The binder covered a largely helical surface of its target, a Solanaceae protein named pentatricopeptide repeat-containing protein At2g20710, mitochondrial-like. Lysines and arginines lay across this surface, interspersed with serines and nonpolar side chains.

Target sequence: MGKKNDVYRIWNKLKNRGKVNSSSYLSMICGLEKLDDIDGAEKIFAEWEVNHIYFDIRIPNLLIAIYCRKGDLEKAESIIKRLLESGKRPNFRTWDHLAVGYCSHDQMEKAVEALKKVILACEPRLKTHIYSLASCVDYLQSNGDAEREQEIKRLLASSQQSMKSLKTALEV

The starting design, a 64-residue minibinder: ESLFEKLEKLAEKGEEFFDSDDFSDFDSEEGIQAFMGYLLYELFKEDGDEDDEEDIENFFDFIR

The predicted pose of the binder on its target:
Amino acid sequence: MGKKNDVYRIWNKLKNRGKVNSSSYLSMICGLEKLDDIDGAEKIFAEWEVNHIYFDIRIPNLLIAIYCRKGDLEKAESIIKRLLESGKRPNFRTWDHLAVGYCSHDQMEKAVEALKKVILACEPRLKTHIYSLASCVDYLQSNGDAEREQEIKRLLASSQQSMKSLKTALEV
Amino acid sequence: ESLFEKLEKLAEKGEEFFDSDDFSDFDSEEGIQAFMGYLLYELFKEDGDEDDEEDIENFFDFIR
């Protein structure tokens, strides 16, 4: 009990002294989630949405990851929708958090669609670990869906993804 | 080492956690320590006062 009150008191001191930055928001949101204060984390995120001078994709990504872990997938989707409507671009990690969330909660058709967006958002020539890839490929293989499996392989080749990532995902 | 140096090390671990953009690496206890350490480090650095020193002491007493 006192720990949460102390956290908010310290947060208010930071705000009053003008010391809040992206890492401060990340720290507060992460810490409040670990203290099981999701409502508090949501309020801190809303403060960031209104007050930030510089956009930082890590802030929405953190709350999306939290929602995905908890199974609140509609809330995760809503954040992404608001990003797109405001002209912001999700990165590959945004989509992979969502795809992993779908995988974890057995919404595999949505997971495969999100995986396509992960691959399309990846930068060429960068080694990128796509956490949702193995589960989605396993799903398509288990259903005998060679057409969509081959589509994923084509997207990976087209994006110049490392063959290591594809090889790791196809190992059973 | 001083309490502030301990805070600085915790804050560095917090920054590494956030830079990974993979928010699954910390367990609950390590996450709480890194998060609290970062906020206290930011609060105290440059212009900390006696009230801030008490918060740091209470934090380290708590995580003991």
């Amino acid at each position: 009990m006192g720990k949460k009150n102390d956290v908010y008191r310290i947060w208010n001191k930071l705000k009053n002294r003008g010391k809040v930055n992206s890492s401060s928001y990340l720290s507060m949101i992460c810490g409040l989630e670990k203290l099981d204060d999701i409502d508090g984390a949501e309020k801190i995120f809303a403060e960031w949405e209104v007050n930030h001078i510089y956009f930082d994709i890590r802030i929405p990504n953190l709350l999306i990851a939290i929602y995905c872990r908890k199974g609140d997938l509609e809330k995760a989707e809503s954040i992404i929708k608001r990003l797109l409507e405001s002209g912001k671009r999700p990165n590959f990690r945004t989509w992979d958090h969502l795809a992993v969330g779908y995988c974890s909660h057995d919404q595999m058709e949505k997971a495969v669609e999100a995986l396509k967006k992960v691959i399309l958002a990846c930068e060429p020539r960068l080694k990128t670990h796509i956490y949702s890839l193995a589960s989605c490929v396993d799903y398509l293989q288990s259903n005998g869906d060679a057409e969509r499996e081959q589509e994923i392989k084509r997207l990976l080749a087209s994006s110049q993804q490392s063959m290591k990532s594809l090889k790791t995902a196809l190992e059973v | 080492e001083s309490l502030f140096e301990k805070l600085e090390k915790l804050a560095e671990k917090g920054e590494e956690f956030f830079d990974s953009d993979d928010f699954s690496d910390f367990d609950s206890e390590e996450g709480i320590q890194a998060f609290m350490g970062y906020l206290l480090y930011e609060l105290f650095k440059e212009d900390g006062d006696e009230d801030d020193e008490e918060d740091i002491e209470n934090f380290f007493d708590f995580i003991r």

All structures and binding outcomes described here were computed rather than measured, so experiments might tell a different story. At each step, a script edited the running best, initially the starting design, and the variant was compared with it.

## Step 1: D52F

In binder helix 3, D52 formed salt bridges with target K13 and R17. With phenylalanine there, predicted affinity fell sharply. The variant could not be placed reliably on the target, but losing a carboxylate between two positive side chains was a plausible cause.

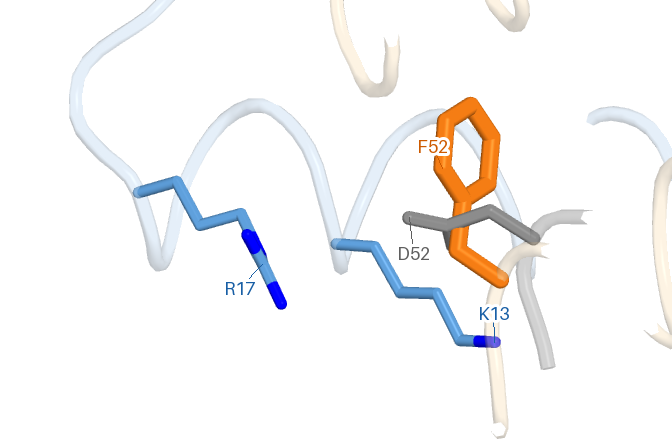
D52F beside target K13 and R17, with the old side chain gray, the new one orange and the target's residues blue. The close-ups each come from a single predicted structure, whose polar contacts are dashed; the discussion ignores those that don't recur across predictions.

## Step 2: D55N

One turn along, binder D55 paired with target R9 and K13. Changing it to asparagine was expected to reduce affinity greatly. No dependable bound structure emerged. Since asparagine is nearly the same size as aspartate, the missing charge was the likely explanation.

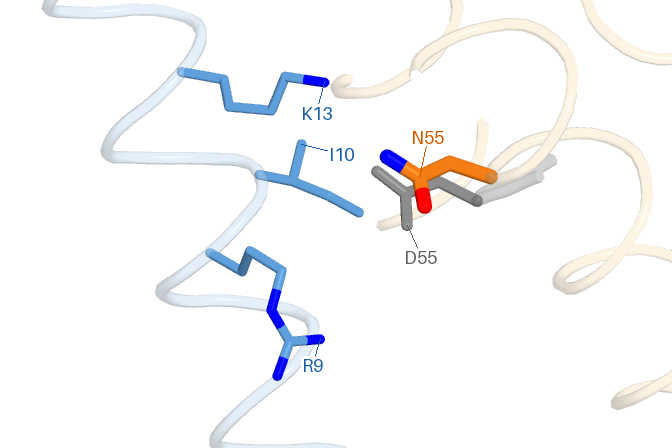
D55N with target R9, I10 and K13.

## Step 3: D47S

Serine replaced D47, a binder loop residue that formed a salt bridge with target K19. Predicted affinity decreased. S47 only grazed target R17 and K19, and contacts gained elsewhere apparently did not make up for the lost ion pair.

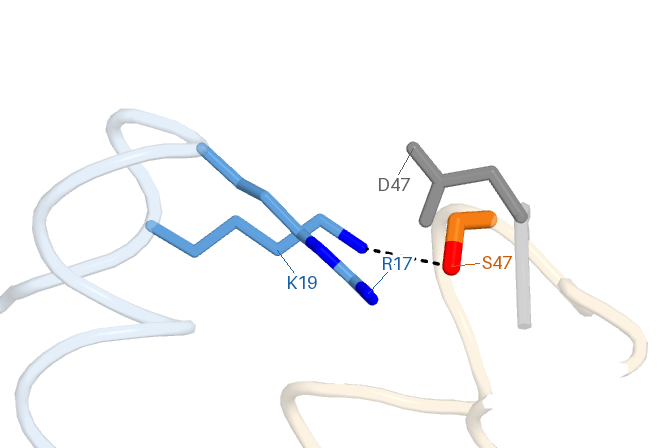
D47S near target R17 and K19.

## Step 4: L43D

L43, in binder helix 2, rested against target K13, L14 and R17 and made backbone hydrogen bonds to R17 and K19. Predicted affinity fell with aspartate in its place. The binding geometry was uncertain, but this position probably needed a nonpolar partner for the target's leucine and the carbon stems of its basic neighbors.

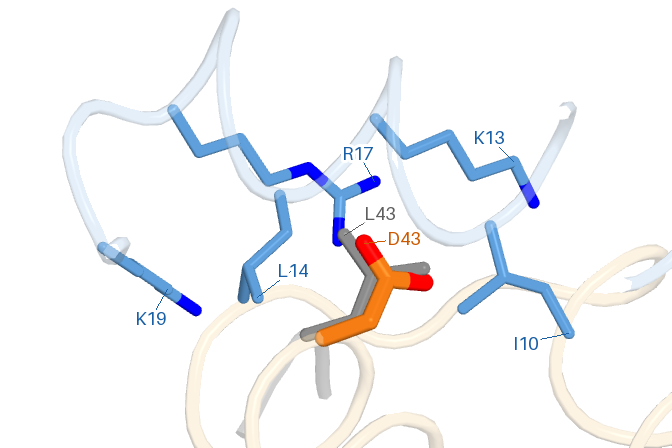
L43D among target I10, K13, L14, R17 and K19.

## Step 5: D47W

Binder D47, the partner of target K19, next became tryptophan. The decrease in predicted affinity was large, and the complex could not be modelled with confidence. Both serine and tryptophan removed the charge, and the bulky ring may have added a problem of fit.

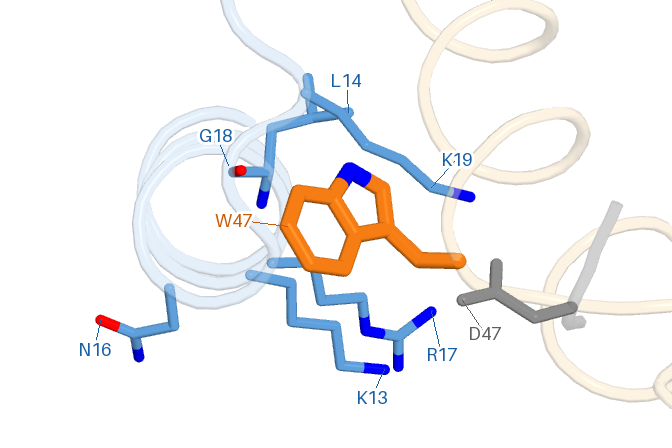
D47W laid onto the earlier design's pose, with target K13, L14, N16, R17, G18 and K19.

## Step 6: S28K

S28, in binder helix 2, had no lasting contact with the target. When it became lysine, predicted affinity rose. K28 formed a salt bridge with target D36, suggesting that a long, positive side chain could reach a partner that serine could not. The edit was carried forward.

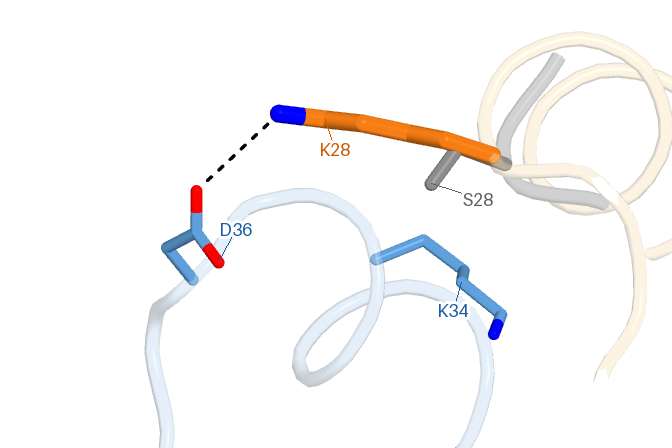
S28K beside target K34 and D36.

## Step 7: F17Y and D51S

Binder F17, in helix 1, brushed target C30, while binder D51, in helix 3, scarcely reached target K13. Together, F17Y and D51S were expected to enhance affinity. Y17 settled against C30 and S51 hydrogen-bonded to K13. Binder D21 and D25 also gained salt bridges to target R93 and R69, respectively. Closer contact may have helped, but neither edit was tested alone. Both joined the running best.

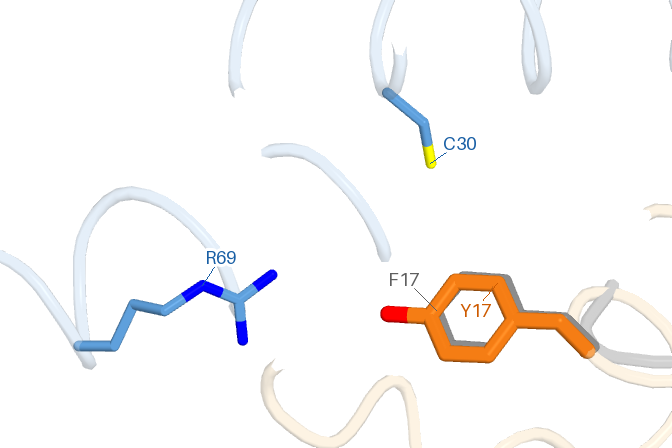
F17Y with target C30 and R69.

## Step 8: D21Y

Binder loop residue D21 lay against target R93 and paired with its charge. On the change to tyrosine, predicted affinity fell steeply. Y21 still touched R93, but the salt bridge was gone, and binder Y17 and F18 lost their packing against target C30. The ring seemed a poor substitute for a small acid.

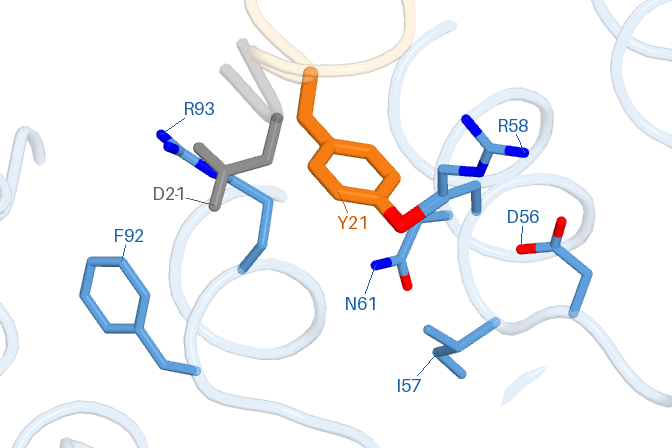
D21Y amid target D56, I57, R58, N61, F92 and R93.

## Step 9: Y38Q

In binder helix 2, Y38 covered target S23 and S27. Glutamine was expected to reduce affinity. Q38 retained only the S27 contact, and several contacts shifted elsewhere. A broad aromatic ring probably spanned the two small serines better than a flexible amide side chain did.

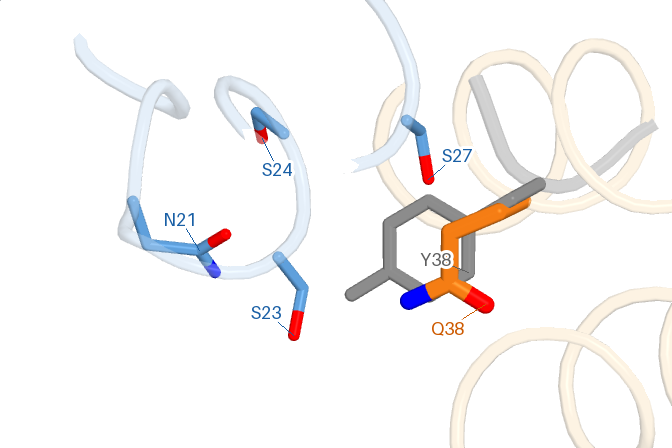
Y38Q near target N21, S23, S24 and S27.

## Step 10: D25E

Binder D25 formed salt bridges with target K34 and R69, but also sat close to the negative target residue E33. Lengthening it to glutamate left predicted affinity essentially unchanged. E25 kept only its packing against R69, so lost attraction and relieved repulsion may have cancelled. The running best retained D25.

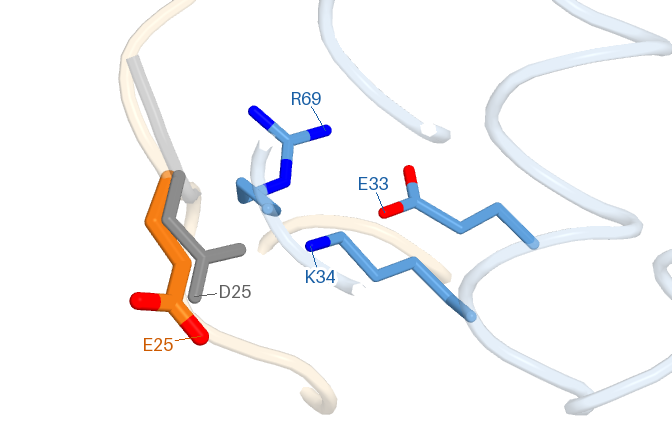
D25E with target E33, K34 and R69.

## Step 11: I32V and E46D

These edits shortened binder I32, which leaned on target K34 and L35, and binder E46, which had no consistent partner on the target. Predicted affinity decreased. V32 touched the same two residues and D46 remained unengaged, so the contacts did not explain the result or show which edit was responsible.

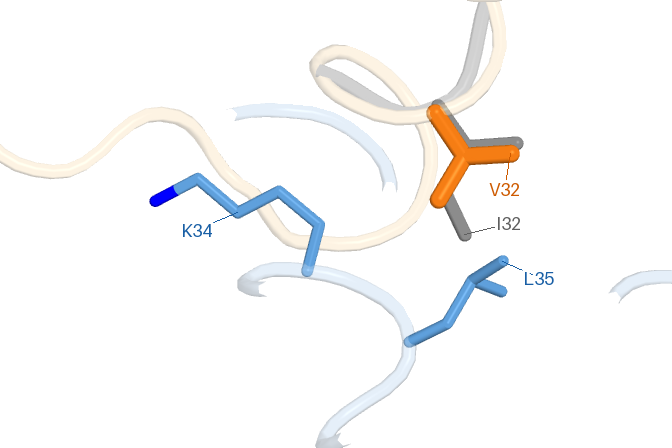
I32V beside target K34 and L35.

## Step 12: L39A

L39, in binder helix 2, nestled among target W11, L14, S24, S27 and M28. Trimming it to alanine brought a large fall in predicted affinity. A39 reached only L14. Although binder F35 and M36 found new contacts, a methyl group probably left this partly hydrophobic pocket underfilled.

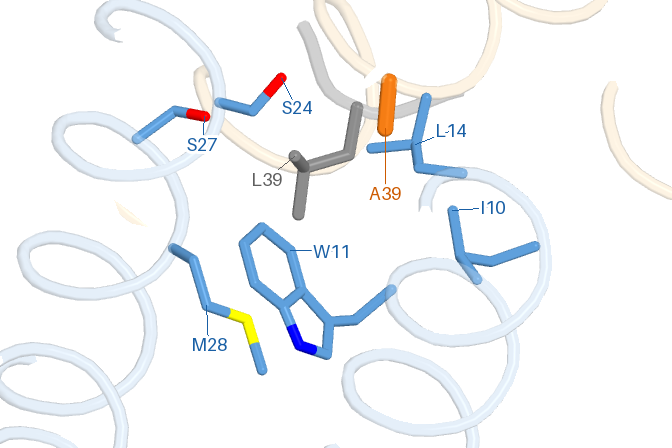
L39A among target I10, W11, L14, S24, S27 and M28.

## Step 13: I32L

Binder I32, in contact with target K34 and L35, was exchanged for its isomer leucine. Predicted affinity fell. L32 met target K3, G31 and L35 but no longer K34, and binder D25 lost its salt bridge to target R69. Moving the side chain's branch point may have disturbed the local fit.

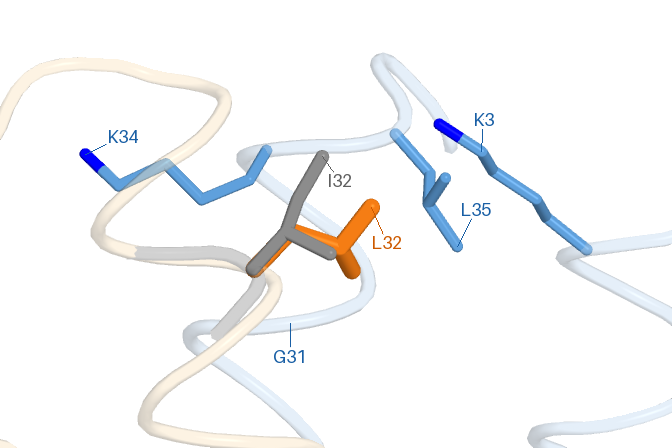
I32L with target K3, G31, K34 and L35.

## Step 14: D21Y and E53I

Tyrosine again replaced binder D21, the salt-bridge partner of target R93, while isoleucine replaced binder E53, which made no persistent target contact. The pair was expected to reduce affinity substantially. Y21 only skimmed target R93 and H97, and I53 found no partner. D21Y alone had caused a large predicted loss in step 8, so it could account for this one, leaving the effect of E53I unknown.

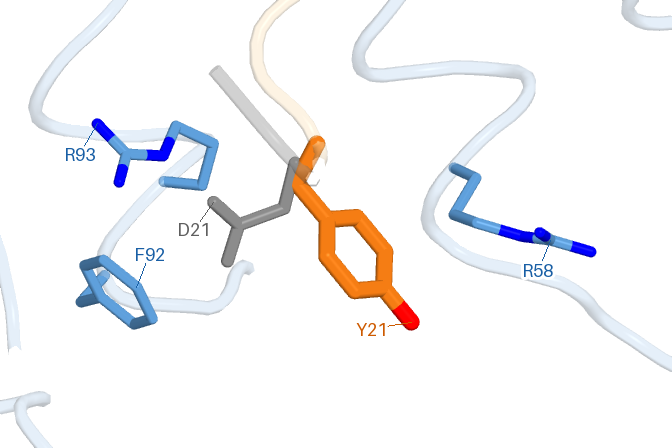
D21Y near target R58, F92 and R93.

## Step 15: D55N

This edit was repeated on the running best, where binder D55 bridged target R9 and K13 and touched I10. Predicted affinity decreased again, though less severely than in step 2. N55 made only glancing contact with R9 and K13, supporting the inference that a neutral amide could not replace the charge.

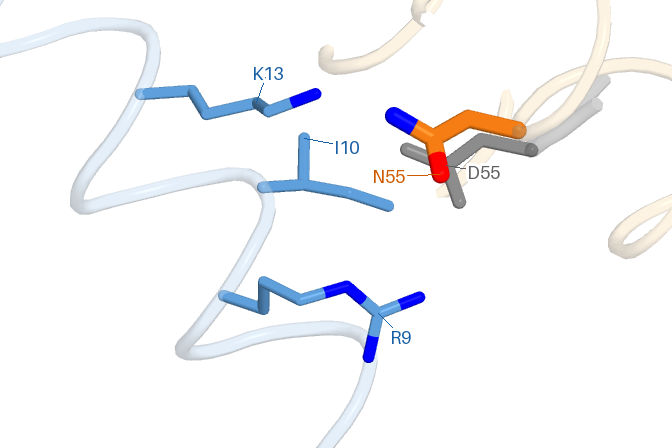
D55N beside target R9, I10 and K13.

## Step 16: F26Q and G31D

Binder F26 made a backbone hydrogen bond to target K34, which binder G31 hardly touched. With F26Q and G31D together, predicted affinity fell. Q26 had no stable target contact, and D31 formed no salt bridge with K34. The lost hydrogen bond may have mattered, but the effects of the two edits could not be separated.

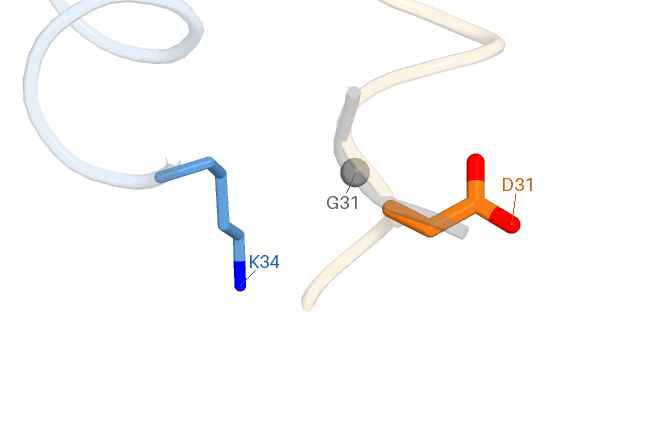
G31D with target K34.

## Step 17: F26I

Binder loop residue F26, with its backbone hydrogen bond to target K34, became isoleucine. Predicted affinity increased. I26 preserved that bond, while binder D22 gained a hydrogen bond to target Y131 and binder D21 lost its salt bridge to target R93. This exchange offered no clear explanation, although a branched side chain might have favored a suitable loop shape. The edit was kept.

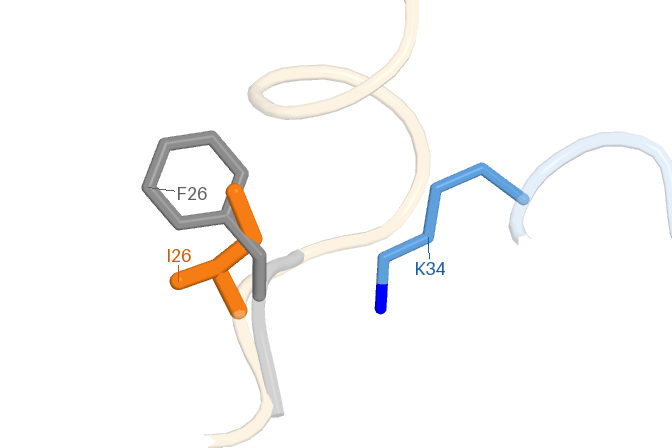
F26I beside target K34.

## What the predictions favored

The best design overall carried F17Y, F26I, S28K and D51S. Its predicted affinity was far higher than that of the starting design, and its interface was modelled with confidence.

Final sequence: ESLFEKLEKLAEKGEEYFDSDDFSDIDKEEGIQAFMGYLLYELFKEDGDESDEEDIENFFDFIR

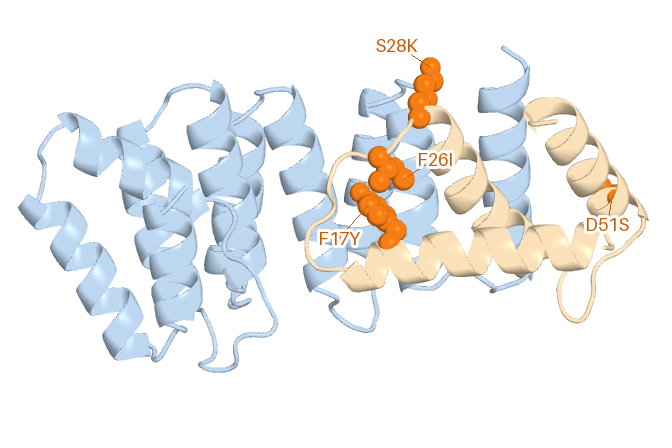
The whole final complex, with the target pale blue, the binder pale orange and the side chains changed by F17Y, F26I, S28K and D51S as orange spheres.

Along binder helix 2, the predictions favored well-fitted hydrophobic side chains: L39 in the pocket around target W11, L14 and M28, L43 against target L14, and I32 against target K34 and L35. The ring of binder Y38 suited target S23 and S27. Binder F18, F23 and F35 also lined the interface, but were never varied.

Around this core, the predictions favored complementary charges. Binder D47, D52 and D55 served the basic patch of target R9, K13, R17 and K19, while binder K28 reached target D36. Aspartate was preferred to tyrosine at binder position 21, even though its salt bridge was absent from the final model. Isoleucine was preferred at binder position 26, Y17 and S51 were favored as a pair, and position 25 accepted either acid.

The changes to avoid, according to these predictions, were removing the binder's negative charge at 47, 52 or 55, placing tyrosine at 21, shrinking L39, giving position 43 a carboxylate, and trading Y38 for glutamine or I32 for leucine.